# Varying a nanobody against the RNA-binding protein KhpA

The surface this nanobody covers on bacterial KhpA combines a helical face, the exposed edge of a β-sheet and neighboring loops. Every structure and binding outcome here is computed rather than measured.

Target: MVTMEEELIAYIARALVDRPGEVTVTKSPGEGLEILQLRVASEDVGKVIGKHGRIARALRTLLSASAHASQTRYALEIID

Starting nanobody: EVQLVESGGGLVQAGGSLRLSCVASGISLKYGLNAWYRQPPGNERDWVATIIGSATAYADSVKGRFTVSRDNAKNTLYLQMNSLEPEDTATYYCWDDKGDIWGQGTLVTVSS

Structure prediction before any mutation:
């Protein structure tokens, strides 16, 4: 079962990368939160982090806003 | 109280290497988005590198020479700097997104 947050992160990542078919998002439990693990092709890692980390920071902001609505706390990890 | 403390800076000749450390207290770096910045003398603070999860990104000027890493057990962020050039001379700062805080910086001077 895929949550709205997983779908949102995957949708955005696929729009940013050169190899959208290699994008996956999985959810795992963390310490008092859920961890969304974003995997992309290794050559696309920079595209989902962005210069100054600003893409990754924006993704974290979206998840924080969603946490209010879903009452779930999220962390984002990018796995290469 | 939340604190980031950088160390490991110093004087090094061009071509040399240094490893900077940033020890965090009062805040956990685990699950965080962390970065290194640097401020050359008389210039603005520039982005150097970012780490989130196992993924990293670098400014073009340092790519291939610098490596950012994190040891969650020690709550410490690292910057390994290789093949240093005089243009790398700067005060280096670590930064944490959650706390939106900076350390006091550690000075790196690269002589030619």

Numbering is sequential along each chain, not an antibody scheme. The target's helices present I49, A56, R57 and R60, and its edge strand runs from A75 to I79. Each variant is compared with the parent sequence, meaning the best design so far. Replacements are always in the binder.

## T50->I

T50 in CDR2 rests against target I49 and G53. The interaction with the target is predicted to suffer, so the parent stays. Isoleucine only grazes target I49, H52 and G53, while binder W47 loses target K51 and binder I52 loses target A56. The extra bulk probably disturbs a close fit.

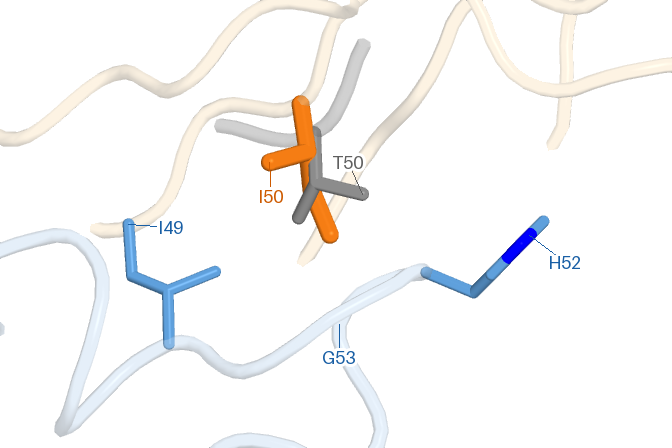
T50->I near target I49, H52 and G53, with the old side chain gray, the new one orange and target residues blue. Each close-up shows one of several predicted models, with close polar atoms joined by dashes; the text follows the consensus of the predictions, so the two can differ.

## Y31->H and S54->T

Y31 in CDR1 contacts target L33, I35 and A75, with a backbone hydrogen bond to R60. S54 in CDR2 hydrogen-bonds to target I78 and D80. Together, the replacements are predicted to help binding, and both enter the parent.

Histidine gives up target L33 and A75 but hydrogen-bonds to E77, which binder I52 now also touches. Threonine keeps serine's bonds and may suit strand geometry better. Either could explain the gain.

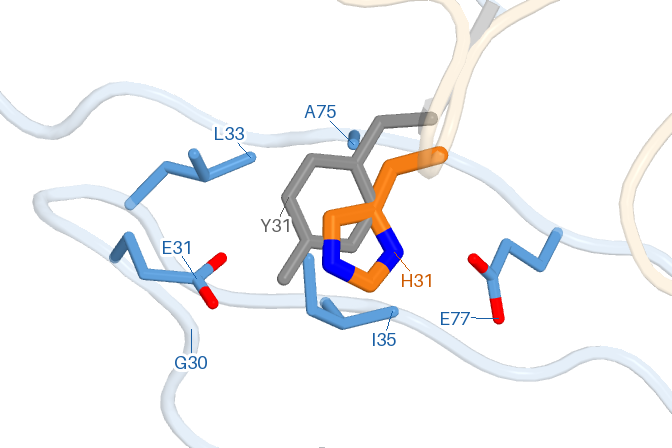
Y31->H beside target G30, E31, L33, I35, A75 and E77.

## G53->H and W95->R

G53 in CDR2 skims target E77, I78 and I79, while W95 in CDR3 lies against target R57. The computed verdict is strongly detrimental, and neither is kept. No reliable binding arrangement emerges. Histidine may crowd the strand, or the new arginine may repel target R57.

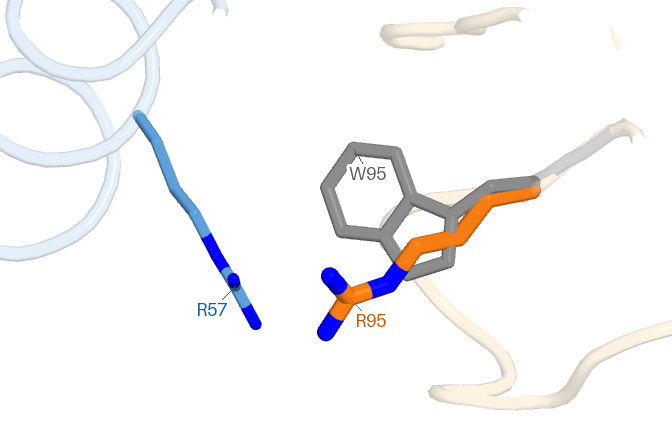
W95->R near target R57, with the variant laid onto the parent's pose.

## L33->G and T50->D

Binder L33 in CDR1 contacts target A56, R57 and R60, and T50 meets target I49 and G53. Predicted affinity drops sharply, so the parent stands.

Both new residues make only glancing contact, and binder H31 loses its bond to target R60. New backbone bonds to target E77 and I78 do not compensate. Removing leucine probably leaves a gap, and aspartate would bring a charge to a largely nonpolar spot.

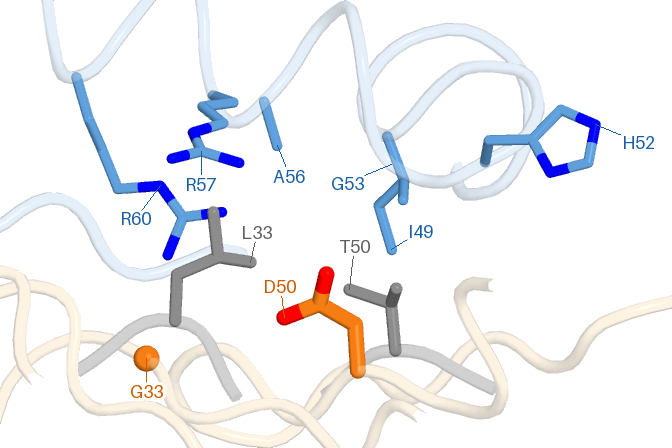
L33->G and T50->D among target I49, H52, G53, A56, R57 and R60.

## T50->S and A55->M

T50 sits against target I49 and G53, while A55 in CDR2 touches target I78 and shares a backbone hydrogen bond with it. The modelled interaction suffers badly, and the variant is dropped. Its placement on the target is uncertain. Serine removes a potentially useful methyl group, and methionine may be too long beside the strand.

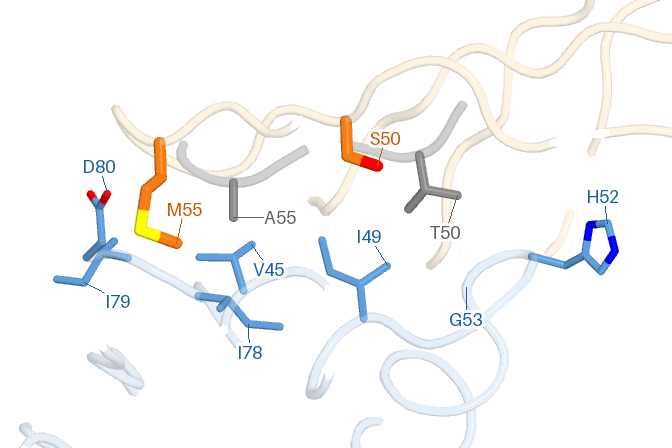
A55->M and T50->S near target V45, I49, H52, G53, I78, I79 and D80.

## G32->S

G32 in CDR1 only brushes target R60. This replacement is predicted to benefit binding and joins the parent. Serine is just as marginal a contact, and binder I52 loses target E77, so the contacts do not explain the gain. Serine might make the loop less flexible.

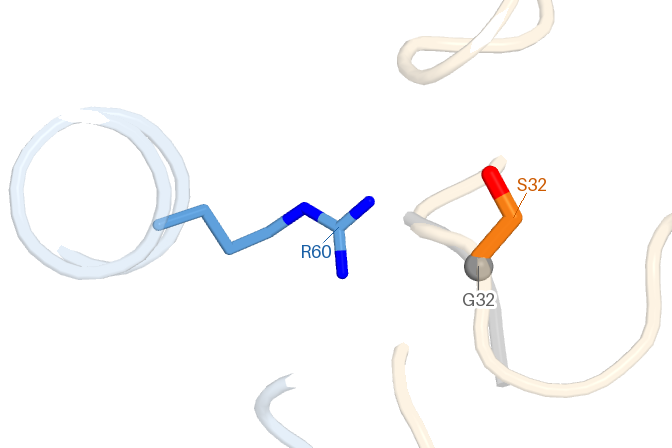
G32->S next to target R60.

## T54->I

T54 pairs its backbone with target I78 and hydrogen-bonds to both the backbone and side chain of D80. The computed verdict is detrimental, so threonine stays. Isoleucine keeps the pairing and touches target I79, but loses both D80 bonds. Since serine and threonine both form them, the hydroxyl probably matters more than added nonpolar contact.

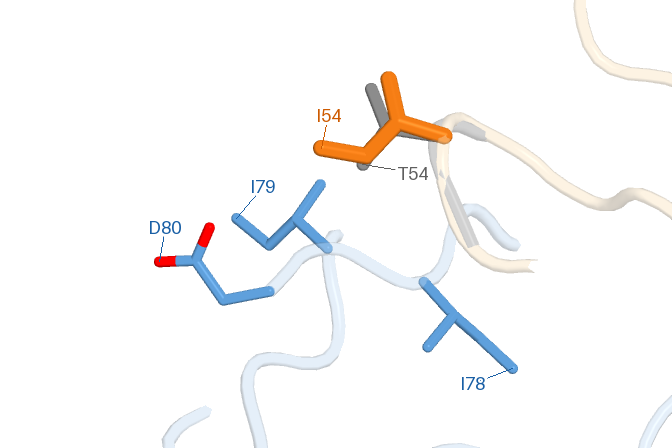
T54->I beside target I78, I79 and D80.

## L33->N

Binder L33 spans target A56, R57 and R60. Predicted affinity is greatly reduced, and leucine is retained. Asparagine reaches only R60, and binder D97 loses its salt bridge to target R57, although binder Y37 gains a hydrogen bond there. A polar amide seems a poor substitute for leucine against alanine and the arginines' aliphatic stems.

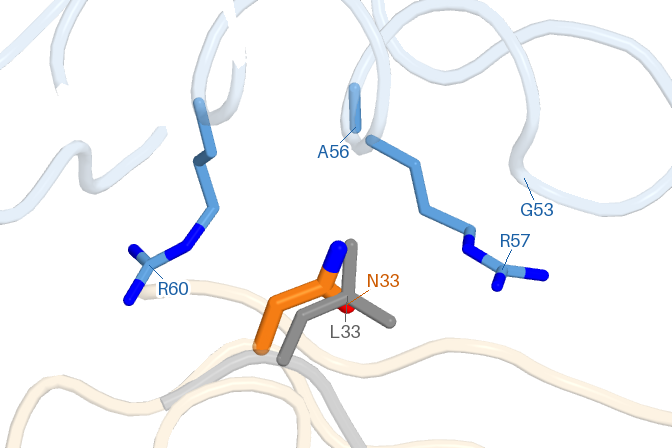
L33->N facing target G53, A56, R57 and R60.

## S32->Y and L33->P

S32 grazes target R60, while binder L33 covers target A56, R57 and R60. The interaction is expected to suffer heavily, leaving the parent unchanged.

Tyrosine reaches target R60 and A75, but proline keeps only R60, and binder H31 loses its backbone bond to that arginine. Lost helix coverage or a distorted CDR1 could be responsible.

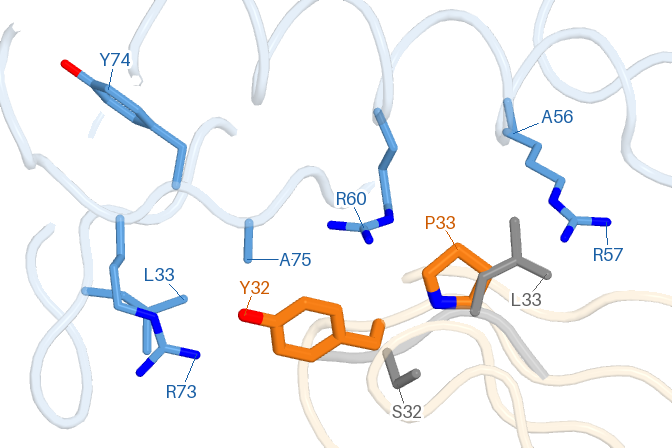
L33->P and S32->Y near target L33, A56, R57, R60, R73, Y74 and A75.

## L33->I and T54->S

Binder L33 lies against target A56, R57 and R60, and T54 bonds to target I78 and D80. This pair is predicted to be very detrimental to binding and is discarded.

Isoleucine touches the same residues as leucine, and serine loses only the bond to the backbone of D80. That hardly explains so large a drop, especially as the starting design has S54. Isoleucine's different branching may fit poorly, but it is not tested alone.

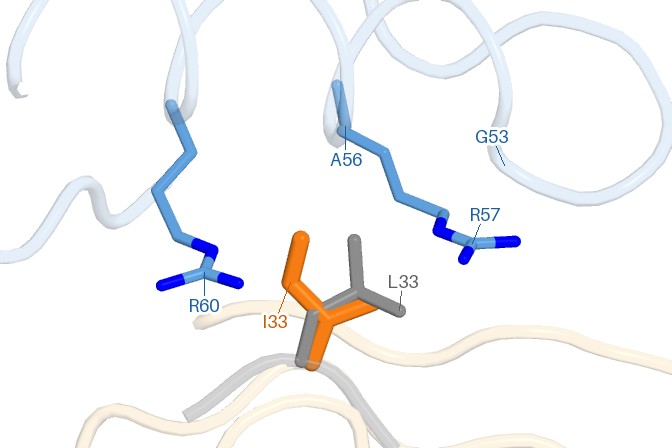
L33->I facing target G53, A56, R57 and R60.

## H31->R and S32->D

H31 touches target I35 and hydrogen-bonds to E77 and R60, while S32 skims target R60. The computed verdict is unfavorable, so neither carries forward.

Arginine forms a salt bridge with target E31 and contacts I35 and A75, and aspartate bridges to target R60. However, both hydrogen bonds from position 31 disappear. Exposed salt bridges may not repay that loss.

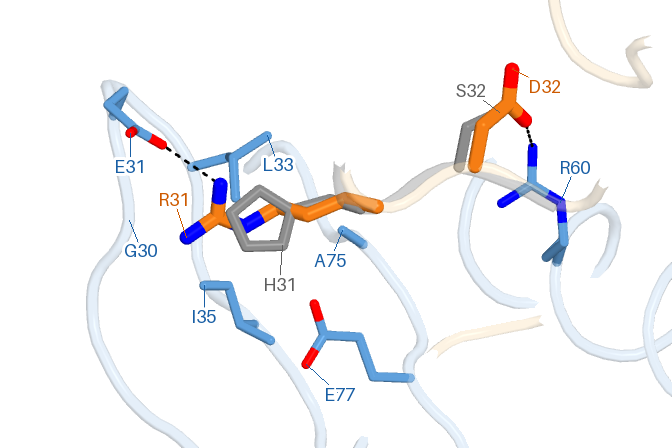
H31->R and S32->D near target G30, E31, L33, I35, R60, A75 and E77.

## G53->L and D97->E

Binder G53 lightly touches target E77 and I78, and D97 in CDR3 forms salt bridges with target R57 and R60. Predicted affinity falls steeply, and the parent remains. The complex cannot be modelled reliably. Glutamate preserves the charge, so suspicion falls on leucine, which may lack room or disfavor a backbone shape that glycine permits.

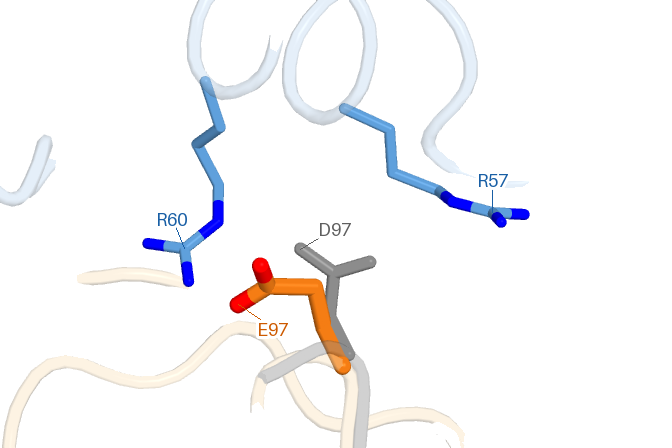
D97->E near target R57 and R60, with the variant laid onto the parent's pose.

## T50->Y and K98->L

T50 contacts target I49 and G53, while K98 in CDR3 only brushes target R60. The predicted interaction suffers severely, and both are set aside. No dependable pose results. A ring at position 50 plausibly crowds the target, consistent with the isoleucine result, though the lysine replacement could contribute.

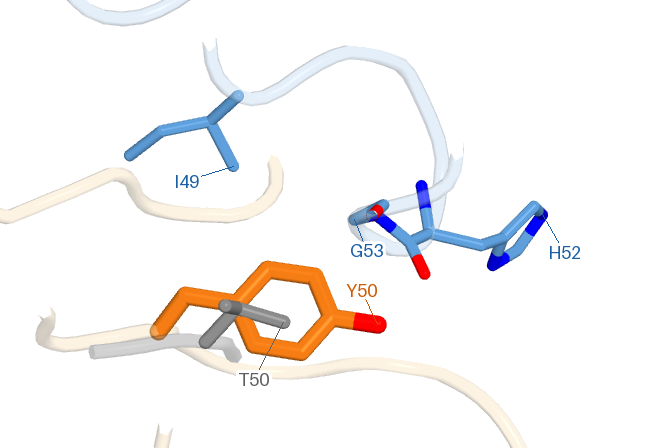
T50->Y near target I49, H52 and G53.

## H31->Y and D97->E

H31 contacts target I35, E77 and R60, and D97 bridges to target R57 and R60. Applied together, these replacements are predicted to be beneficial, and both enter the parent.

Tyrosine lies against target G30, E31, I35 and E77 and keeps the backbone bond to R60. Glutamate gives up target R57 but both rests against R60 and bridges to it. Binder K30 regains a salt bridge with target E31, and binder I52 touches E77 again.

Broader contact may explain the gain, though neither replacement is isolated. Glutamate is tolerated here, which points further toward G53->L as the earlier problem.

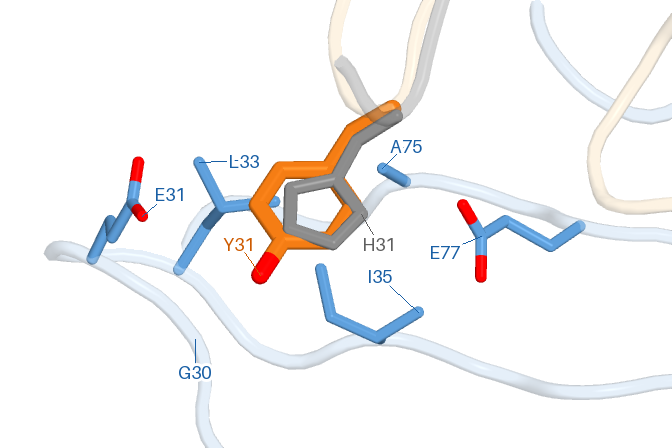
H31->Y beside target G30, E31, L33, I35, A75 and E77.

## A55->T and W95->L

A55 pairs with and touches target I78, and W95 lies against target R57. The computed verdict is strongly negative, so the parent is kept. The binder finds no trustworthy placement. Threonine may crowd the strand, while leucine lacks the flat aromatic face that suits an arginine.

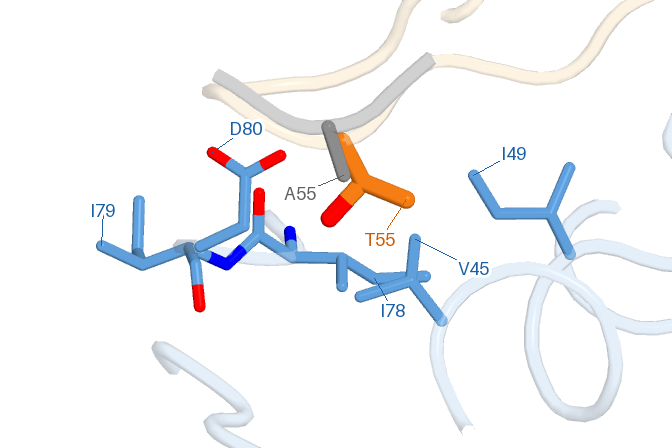
A55->T near target V45, I49, I78, I79 and D80, with the variant laid onto the parent's pose.

## S32->E and A55->F

S32 has slight contact with target R60, and A55 sits against target I78. Predicted affinity is much lower, and neither is adopted. The model again gives no credible arrangement. Phenylalanine may not fit, as suspected for methionine and threonine here, but glutamate could share the blame.

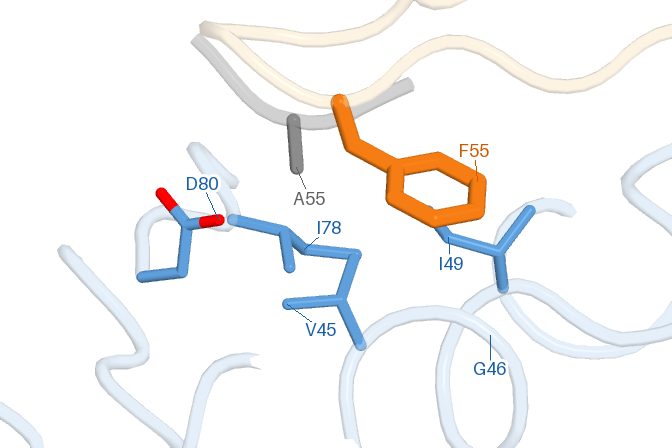
A55->F near target V45, G46, I49, I78 and D80.

## What KhpA wants from a binder

The best design overall: EVQLVESGGGLVQAGGSLRLSCVASGISLKYSLNAWYRQPPGNERDWVATIIGTATAYADSVKGRFTVSRDNAKNTLYLQMNSLEPEDTATYYCWDEKGDIWGQGTLVTVSS

It differs from the start by G32->S, S54->T and D97->E, with tyrosine restored at position 31. Its interface is confidently modelled, and its predicted binding is far better than the start's.

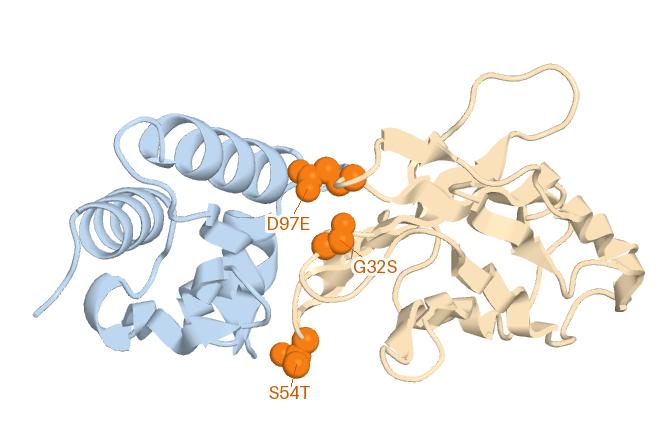
The final complex, with the target pale blue, the binder pale orange and side chains that differ from the start as orange spheres.

At the target's strand edge, the predictions favor backbone pairing from binder positions 54 and 55 to I78, plus a hydroxyl at 54 for D80. They also favor a small G53 and A55 in the binder, although larger residues are only tried alongside other replacements.

On the helical face, they favor binder L33 against target A56, R57 and R60, and compact T50 against target I49. Binder I52, never varied, spans helix and strand. Binder W95 supplies a ring for target R57, and an acid at 97 pairs with target R60. In CDR1, serine is preferred to glycine at 32, and a ring at 31 covers target I35 while the backbone bonds to R60.

The predictions argue against replacing binder L33 or T50, enlarging binder positions 53 and 55, removing the hydroxyl at 54, or trading established hydrogen bonds for extra salt bridges.